# Side-chain substitutions in an antibody Fv modelled against flagellar protein FlgN

## The starting interface

The starting design was an antibody Fv placed against a largely helical surface of the flagellar protein FlgN from Bacillota. All structures and outcomes below were computed, and none was measured.

Target sequence: MDINRYTTEELLSLAEAKRESLNQALRLTQAMLEVLAGETPEYIEVLLDERQHCFDKVEEINRSYDLLYINVREQLSPEGFALVRSIEQAALEIGRSIQVVDKEVSEGMHALLSELRQKLVNVNTGKKGLAAYSQHEQPGEGVLVDEKK

Starting design: VH: DVQLQESGPSLVKPSQTLSLTCSVTGDSITSSNWSWIRKFPGNRLEYMGYVDSNGYPYYNPSLKSRISITRDTSKNQYYLDLNSVTTEDTATYYCANDNKFYWGQGTLVTVSA VL: DIVLTQSPATLSVTPGNSVSLSCRASQSVALGLHWYQQKSHESPRLLIKFAVVRASGIPSRFSGSGSGTDFTLSINSVETEDFGMYFCQQNLQDPFTFGGGTKLEIK

Co-folded model of the target and the binder:
Amino acid sequence: MDINRYTTEELLSLAEAKRESLNQALRLTQAMLEVLAGETPEYIEVLLDERQHCFDKVEEINRSYDLLYINVREQLSPEGFALVRSIEQAALEIGRSIQVVDKEVSEGMHALLSELRQKLVNVNTGKKGLAAYSQHEQPGEGVLVDEKK
Amino acid sequence: DVQLQESGPSLVKPSQTLSLTCSVTGDSITSSNWSWIRKFPGNRLEYMGYVDSNGYPYYNPSLKSRISITRDTSKNQYYLDLNSVTTEDTATYYCANDNKFYWGQGTLVTVSA
Amino acid sequence: DIVLTQSPATLSVTPGNSVSLSCRASQSVALGLHWYQQKSHESPRLLIKFAVVRASGIPSRFSGSGSGTDFTLSINSVETEDFGMYFCQQNLQDPFTFGGGTKLEIK
Repeated sequence: MDINRYTTEELLSLAEAKRESLNQALRLTQAMLEVLAGETPEYIEVLLDERQHCFDKVEEINRSYDLLYINVREQLSPEGFALVRSIEQAALEIGRSIQVVDKEVSEGMHALLSELRQKLVNVNTGKKGLAAYSQHEQPGEGVLVDEKK
Repeated sequence: DVQLQESGPSLVKPSQTLSLTCSVTGDSITSSNWSWIRKFPGNRLEYMGYVDSNGYPYYNPSLKSRISITRDTSKNQYYLDLNSVTTEDTATYYCANDNKFYWGQGTLVTVSA
Repeated sequence: DIVLTQSPATLSVTPGNSVSLSCRASQSVALGLHWYQQKSHESPRLLIKFAVVRASGIPSRFSGSGSGTDFTLSINSVETEDFGMYFCQQNLQDPFTFGGGTKLEIK
């Protein structure tokens, strides 16, 4: 029985779970852009909260992944290592996409707040959304895949 | 404007591979996710999977052992291969874009001996 | 998989009256819920994206509401061209899933 097969499958499972959680985060970030375009910015706080759950899950996955990887890295076949790297690279690209869309959301929120201030409408809704966005703007350092991993 | 067009056989025999092509015009297939969806008789819709902007696929677990979604960026096309089909795979097959909500016209594929 | 339950399965309405169609998700999909109309022999037509945003070119008599698990498509003053199938779809969690549909038919 090949013990390396068990370990490789666990690493792959964690890598795919991370990729899936980051895809959910990307979809939530894209939804923020759409609700801004639809002039319903009050939903942004809900989307930020749901996205934070995705980032928290990625953080938990990272800790499990790092512990497992340290114990087994010298046992990985070249093929297993390459496959793990491929999935990690896919997750990194999703993380970059989140940052790009997040920048667009930030720009849209700023523009909306400026319009609300100029029109003297209820600024609290816009400011609350912008303040909540600023608190969640930076994904945690353990959320995105480092190319060195 | 973006257009998606399915092409391929309308009749496939059981146990064979169903192969379809989606031709995309007006957008690059490297710009977003591109998917396959099917509608069974009786109006049930099933999301089959997608290929992402980097060429990495995702497959519905219900189809994972049988499905392959690939692309050719030089032709701006992406493909569905569904292996070992049965009469239960008879459906209208759509290509679609998840981010922009575009759908092709659909192509009916009948699996029959 | 996230199950989307649409109700009712069939809704009979006299043109000019208003209707509401329900979609309930087995777990939260946030705003990742979209509504489509599909008539016989046609591709699905996007009506509402992200639960609440009307798609371009869709008449204002269509509106969407809800977030999380409970979603509603409302059609004010139904017109004869509105009859057909209506589906909800979630795209938050893989695999993406569809509701079973609601058939809107003339009473």

Residues are numbered sequentially along each chain, not by an antibody scheme.

In the light chain, Leu31, Phe50, Val52 and Val53 covered a mostly nonpolar patch around target Ala31, Val35, Tyr43 and Leu47, while Lys49 paired with target Glu34. CDR-L3 surrounded target Arg27 with a backbone hydrogen bond from Leu92, a salt bridge from Asp94 and the ring of Phe96. In the heavy chain, Tyr50 hydrogen-bonded to target Asn23 and Arg27, Tyr56 reached target Glu16 and Arg19, and Asn54 rested against target Glu93.

Each trial was made on, and compared with, the best design so far, termed the template.

## CDR-H3 and the light-chain face

In trial 1, predicted affinity after heavy F101L stood about level with that of the template. Neither phenylalanine nor leucine at this CDR-H3 position touched the target consistently, which probably explains why exchanging one hydrophobic side chain for another mattered little. The substitution was not kept.

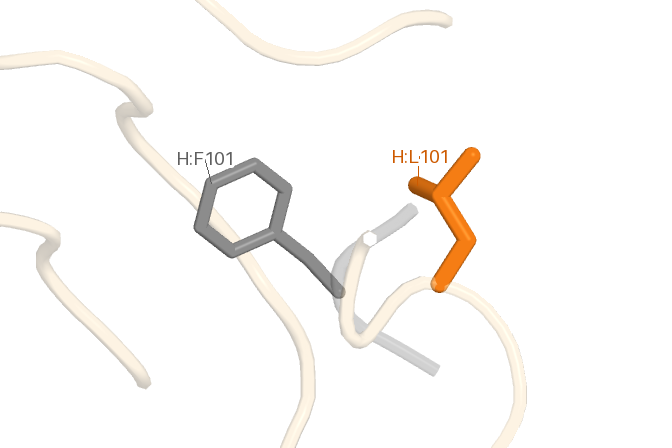
Heavy F101L, with the old side chain in gray and the new in orange; target residues, blue in the other close-ups, are too distant to appear. Here and below, any dashes link polar atoms that lie close in one sampled model; a bond that most other predictions lack is treated as absent in the text.

Trial 2 checked light V52S in silico, and it looked like a downgrade. Val52 in CDR-L2 had leaned on target Tyr43, whereas serine made no lasting contact. A small hydroxyl group is presumably a poor replacement for a branched hydrocarbon beside an aromatic ring. Valine was retained.

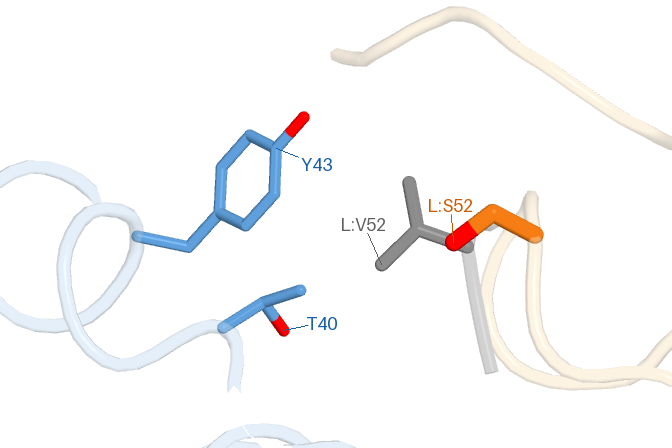
Light V52S beside target Thr40 and Tyr43.

When light A30F/F50G/D94M was introduced in trial 3, the modelled complex was much weaker. Phe30 in CDR-L1 reached target Glu50, which alanine had only grazed. However, Gly50 gave up the contacts with target Ala31 and Glu34, and Met94 could not maintain the salt bridge to target Arg27. Stripping the ring from position 50 was a plausible cause, although the substitutions were not separated. The set was discarded.

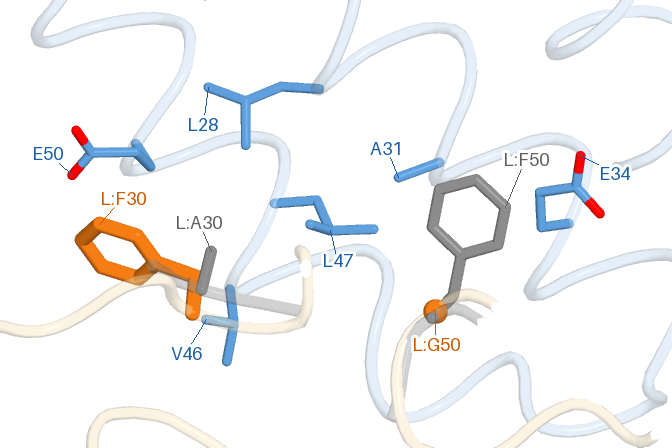
Light A30F/F50G near target Leu28, Ala31, Glu34, Leu47 and Glu50.

## CDR-H2 and CDR-L3

Placed in the template in trial 4, heavy Y56N shifted predicted binding very unfavorably. The CDR-H2 tyrosine had hydrogen-bonded to target Glu16 and lain against target Arg19. Asparagine instead bonded to the side chain and backbone of target Ser86, and the pose moved. The new polar contacts apparently could not replace the reach and broad surface of the ring, so tyrosine stayed.

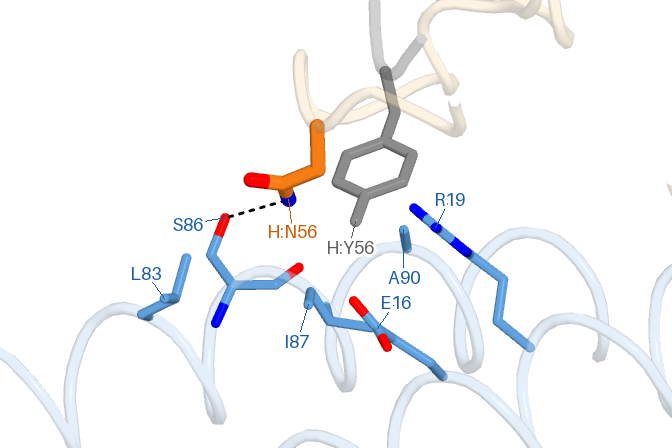
Heavy Y56N among target Glu16, Arg19, Ser86 and Ala90.

Light N91W, in trial 5, was expected to raise affinity for the target. Asn91 in CDR-L3 had scarcely reached target Arg27, but tryptophan settled against it. An indole offers a wide, electron-rich face to both the aliphatic stem and the charged tip of arginine, a likely source of the gain. This design became the template.

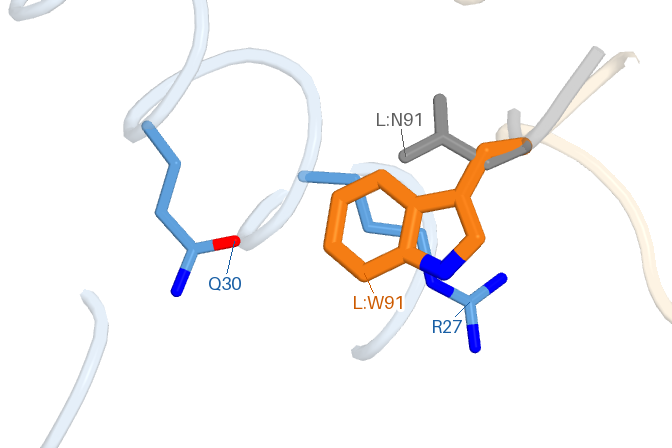
Light N91W next to target Arg27 and Gln30.

For predicted binding, heavy Y56R/P57L with light L92R (trial 6) was strongly detrimental. In this template heavy Tyr56 lay against target Arg19 and Ala90; arginine kept Ala90, lost Arg19 and paired with target Glu93. Heavy position 57 stayed clear of the target. Light Arg92 paired with target Glu50 and preserved the contacts with Leu28 and Arg27, but not Gln24. New salt bridges thus did not ensure improvement. Loss of the tyrosine ring would fit trial 4, though any of the substitutions could have contributed, and none was kept.

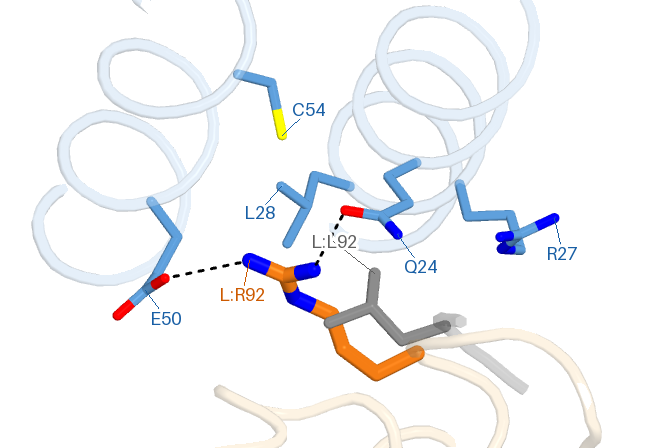
Light L92R with target Gln24, Arg27, Leu28 and Glu50.

In trial 7, computed affinity after light D94G was roughly that of the template. Glycine lost the salt bridge to target Arg27 but kept a backbone hydrogen bond to target Glu20, and light Gln93 came to rest on target Gln24. Asp94 had also held its negative charge close to Glu20, so relief of that repulsion may have offset the lost pairing. Aspartate remained.

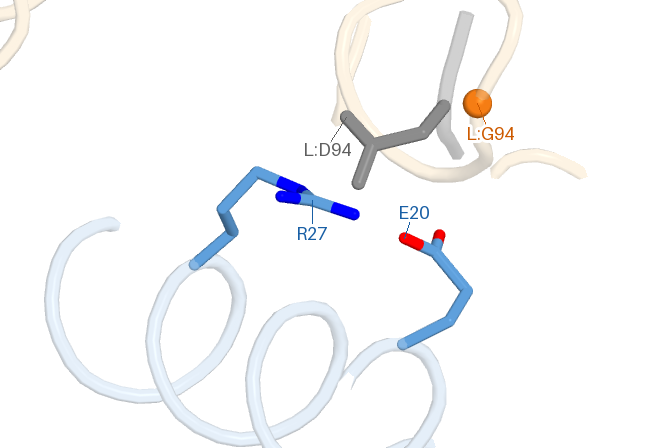
Light D94G near target Glu20 and Arg27.

Checked in silico in trial 8, heavy Y58R looked like an upgrade. The CDR-H2 tyrosine had only brushed target Arg19, whereas arginine formed a salt bridge with target Glu16. That attraction seemingly outweighed the nearby like charge of Arg19. The substitution joined light N91W in the template.

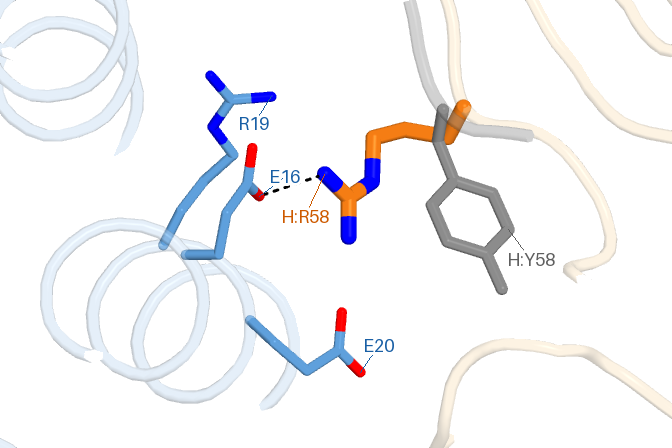
Heavy Y58R with target Glu16, Arg19 and Glu20.

## CDR-H1 and the loops around the target helices

With heavy N33D introduced in trial 9, the predicted complex was far weaker, and the Fv could not be placed reliably. Asn33 in CDR-H1 had made no persistent target contact, so the contacts did not explain the result. An added negative charge may have disturbed the neighboring loops or been unwelcome near an acidic surface. Asparagine was retained.

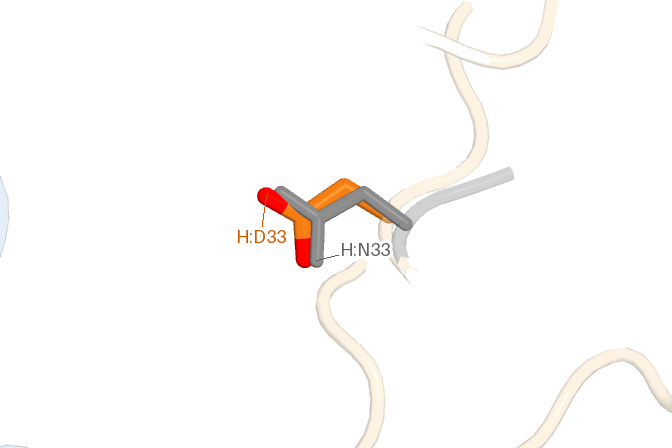
Heavy N33D, with no target residue near enough to be drawn.

In trial 10, heavy N54H with light A30N/F96W moved modelled binding in the unfavorable direction. Heavy His54 reproduced the hydrogen bond and packing of asparagine at target Glu93, and light Trp96 met target Arg27 as phenylalanine had. Light Asn30 stayed against target Glu50, adding contact with Leu28 and a hydrogen bond to the Val46 backbone. Nothing in these contacts accounted for the decline, and the set was dropped.

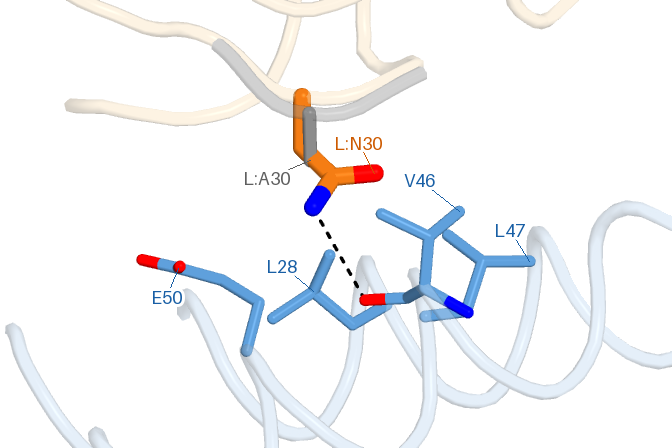
Light A30N beside target Leu28, Val46, Leu47 and Glu50.

Heavy W34Y with light L92Y/F96V, in trial 11, was expected to increase affinity. Light Tyr92 preserved the packing of leucine against target Gln24 and Leu28 and the backbone bond to Arg27, while adding a hydrogen bond to Gln24. The smaller light Val96 hardly reached Arg27, and heavy position 34 remained out of contact. Elsewhere, light Trp91 gained target Gln30, and light Asp94 and heavy Arg58 engaged target Arg19, while heavy Tyr50 lost its bond to Arg27. Tyrosine suits the mixed polar and nonpolar surface facing light position 92, but its contribution was not isolated. All three substitutions entered the template.

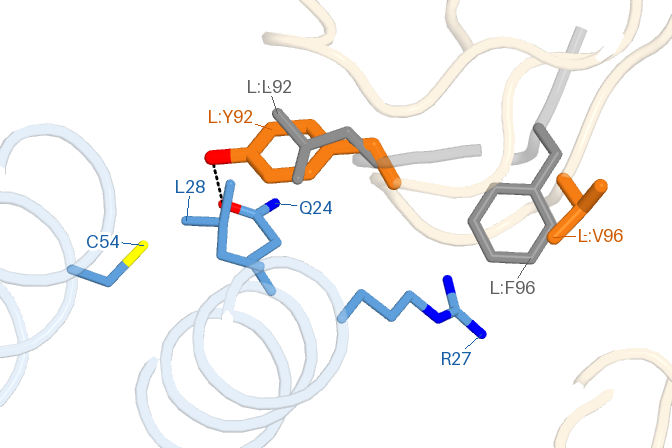
Light L92Y/F96V with target Gln24, Arg27, Leu28 and Cys54.

As far as predicted binding went, heavy Y50F with light Q93R/D94P (trial 12) was severely detrimental, leaving no dependable placement. Heavy Tyr50 had been only marginally in contact, but light Gln93 had bonded to target Gln24, and light Asp94 to target Arg19, Glu20, Asn23 and Arg27. Proline lacks a backbone NH and constrains the loop, while arginine adds positive charge near the target's arginines. Either might explain the contrast with the tolerated D94G, and Y50F could not be excluded. The template was unchanged.

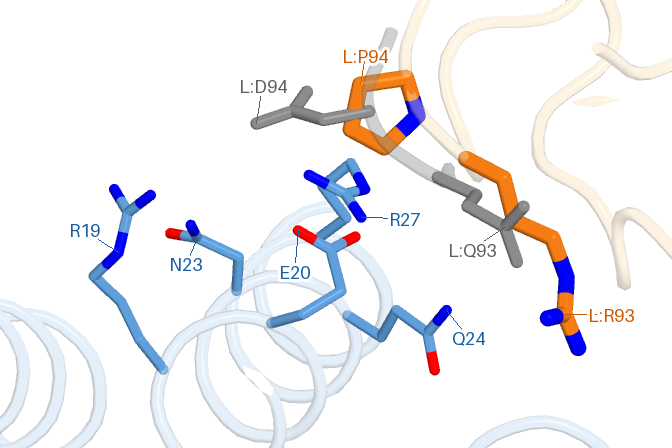
Light Q93R/D94P facing target Arg19, Glu20, Asn23, Gln24 and Arg27.

## The nonpolar patch and the flanking loops

In trial 13, predicted affinity after heavy R58N with light L31Q/V52P fell far below that of the template. Heavy Asn58 lost both target Glu16 and Arg19. Light Gln31 still touched target Tyr43 and Leu47, though with a polar amide in place of a hydrocarbon, and light Pro52 still touched Tyr43. CDR-L3 also lost bonds to target Arg19, Glu20 and Gln24. Removal of the salt bridge favored in trial 8 probably contributed, but its share was unknown. The set was rejected.

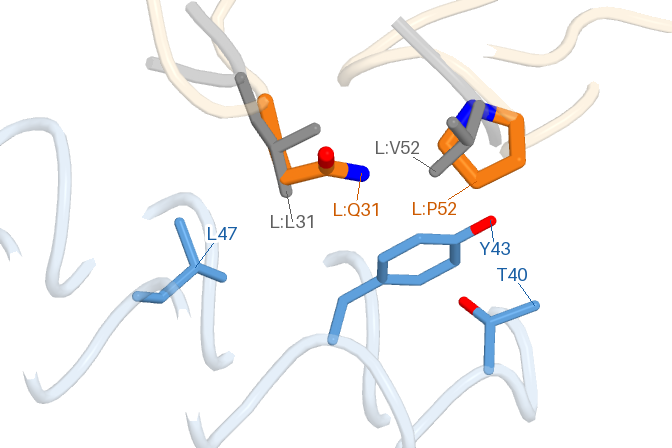
Light L31Q/V52P near target Thr40, Tyr43 and Leu47.

Trial 14 examined light F50L in silico, and it looked like a major downgrade. Leucine still contacted target Ala31 and Glu34, but the surroundings rearranged. Light Val53 lost target Val35, light Trp91 lost target Gln30, and light Tyr92 exchanged its backbone bond to target Arg27 for bonds to Gln24 and Glu50. A new salt bridge between heavy Arg58 and target Glu20 did not compensate. Together with trial 3, this suggested that the flat phenyl ring helps seat the light chain. Phenylalanine was kept.

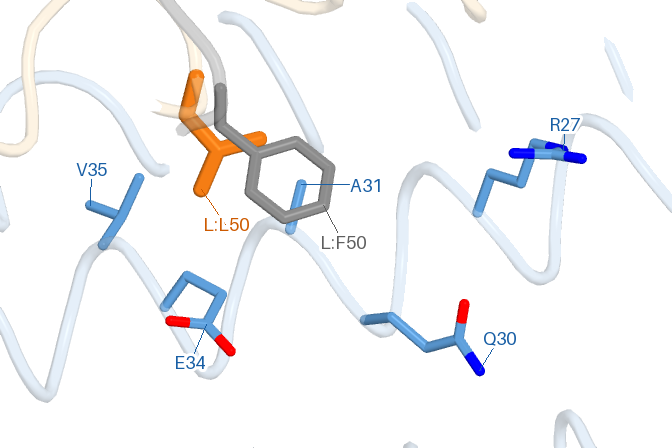
Light F50L among target Gln30, Ala31, Glu34 and Val35.

## What the predictions favor on FlgN

The best design overall came from trial 11 and carried heavy W34Y/Y58R and light N91W/L92Y/F96V. It was predicted to bind far better than the starting design, with a confidently modelled interface.

Final design: VH: DVQLQESGPSLVKPSQTLSLTCSVTGDSITSSNYSWIRKFPGNRLEYMGYVDSNGYPRYNPSLKSRISITRDTSKNQYYLDLNSVTTEDTATYYCANDNKFYWGQGTLVTVSA VL: DIVLTQSPATLSVTPGNSVSLSCRASQSVALGLHWYQQKSHESPRLLIKFAVVRASGIPSRFSGSGSGTDFTLSINSVETEDFGMYFCQQWYQDPVTFGGGTKLEIK

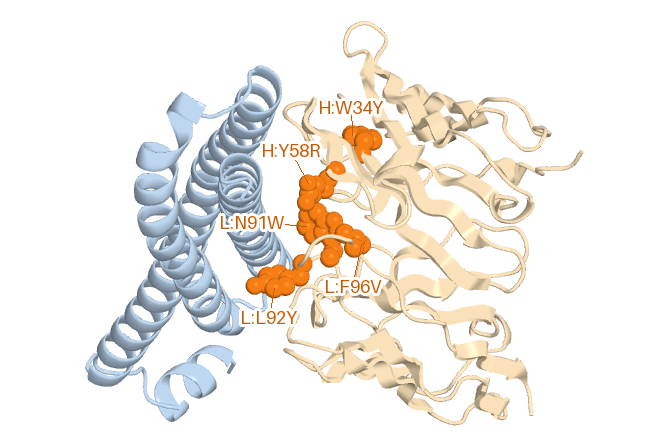
The final complex, with the target in pale blue, the binder in pale orange and side chains that differ from the start as orange spheres.

The predictions favored aromatic side chains along the target helix running from Gln24 to Glu34: light Trp91 against Arg27 and Gln30, light Phe50 over Ala31 and Glu34, and, with less direct evidence, light Tyr92 at Gln24 and Leu28. Nonpolar light Val52 and Leu31 suited the region of target Tyr43 and Leu47. On the heavy chain, position 58 favored a long positive side chain reaching target Glu16, and position 56 favored tyrosine, which finally lay against target Gln89, Ala90 and Glu93. Light Lys49 and Asp94 supplied further salt bridges, although the former was never varied and the latter was dispensable when tested alone.

The models argued against shrinking light Phe50, replacing heavy Tyr56 or light Val52 with small polar residues, and placing an acid at heavy position 33. Combinations that put proline into light CDR loops also fared badly. Added hydrogen bonds or salt bridges were not enough to improve predicted binding where a well-seated aromatic ring had been removed.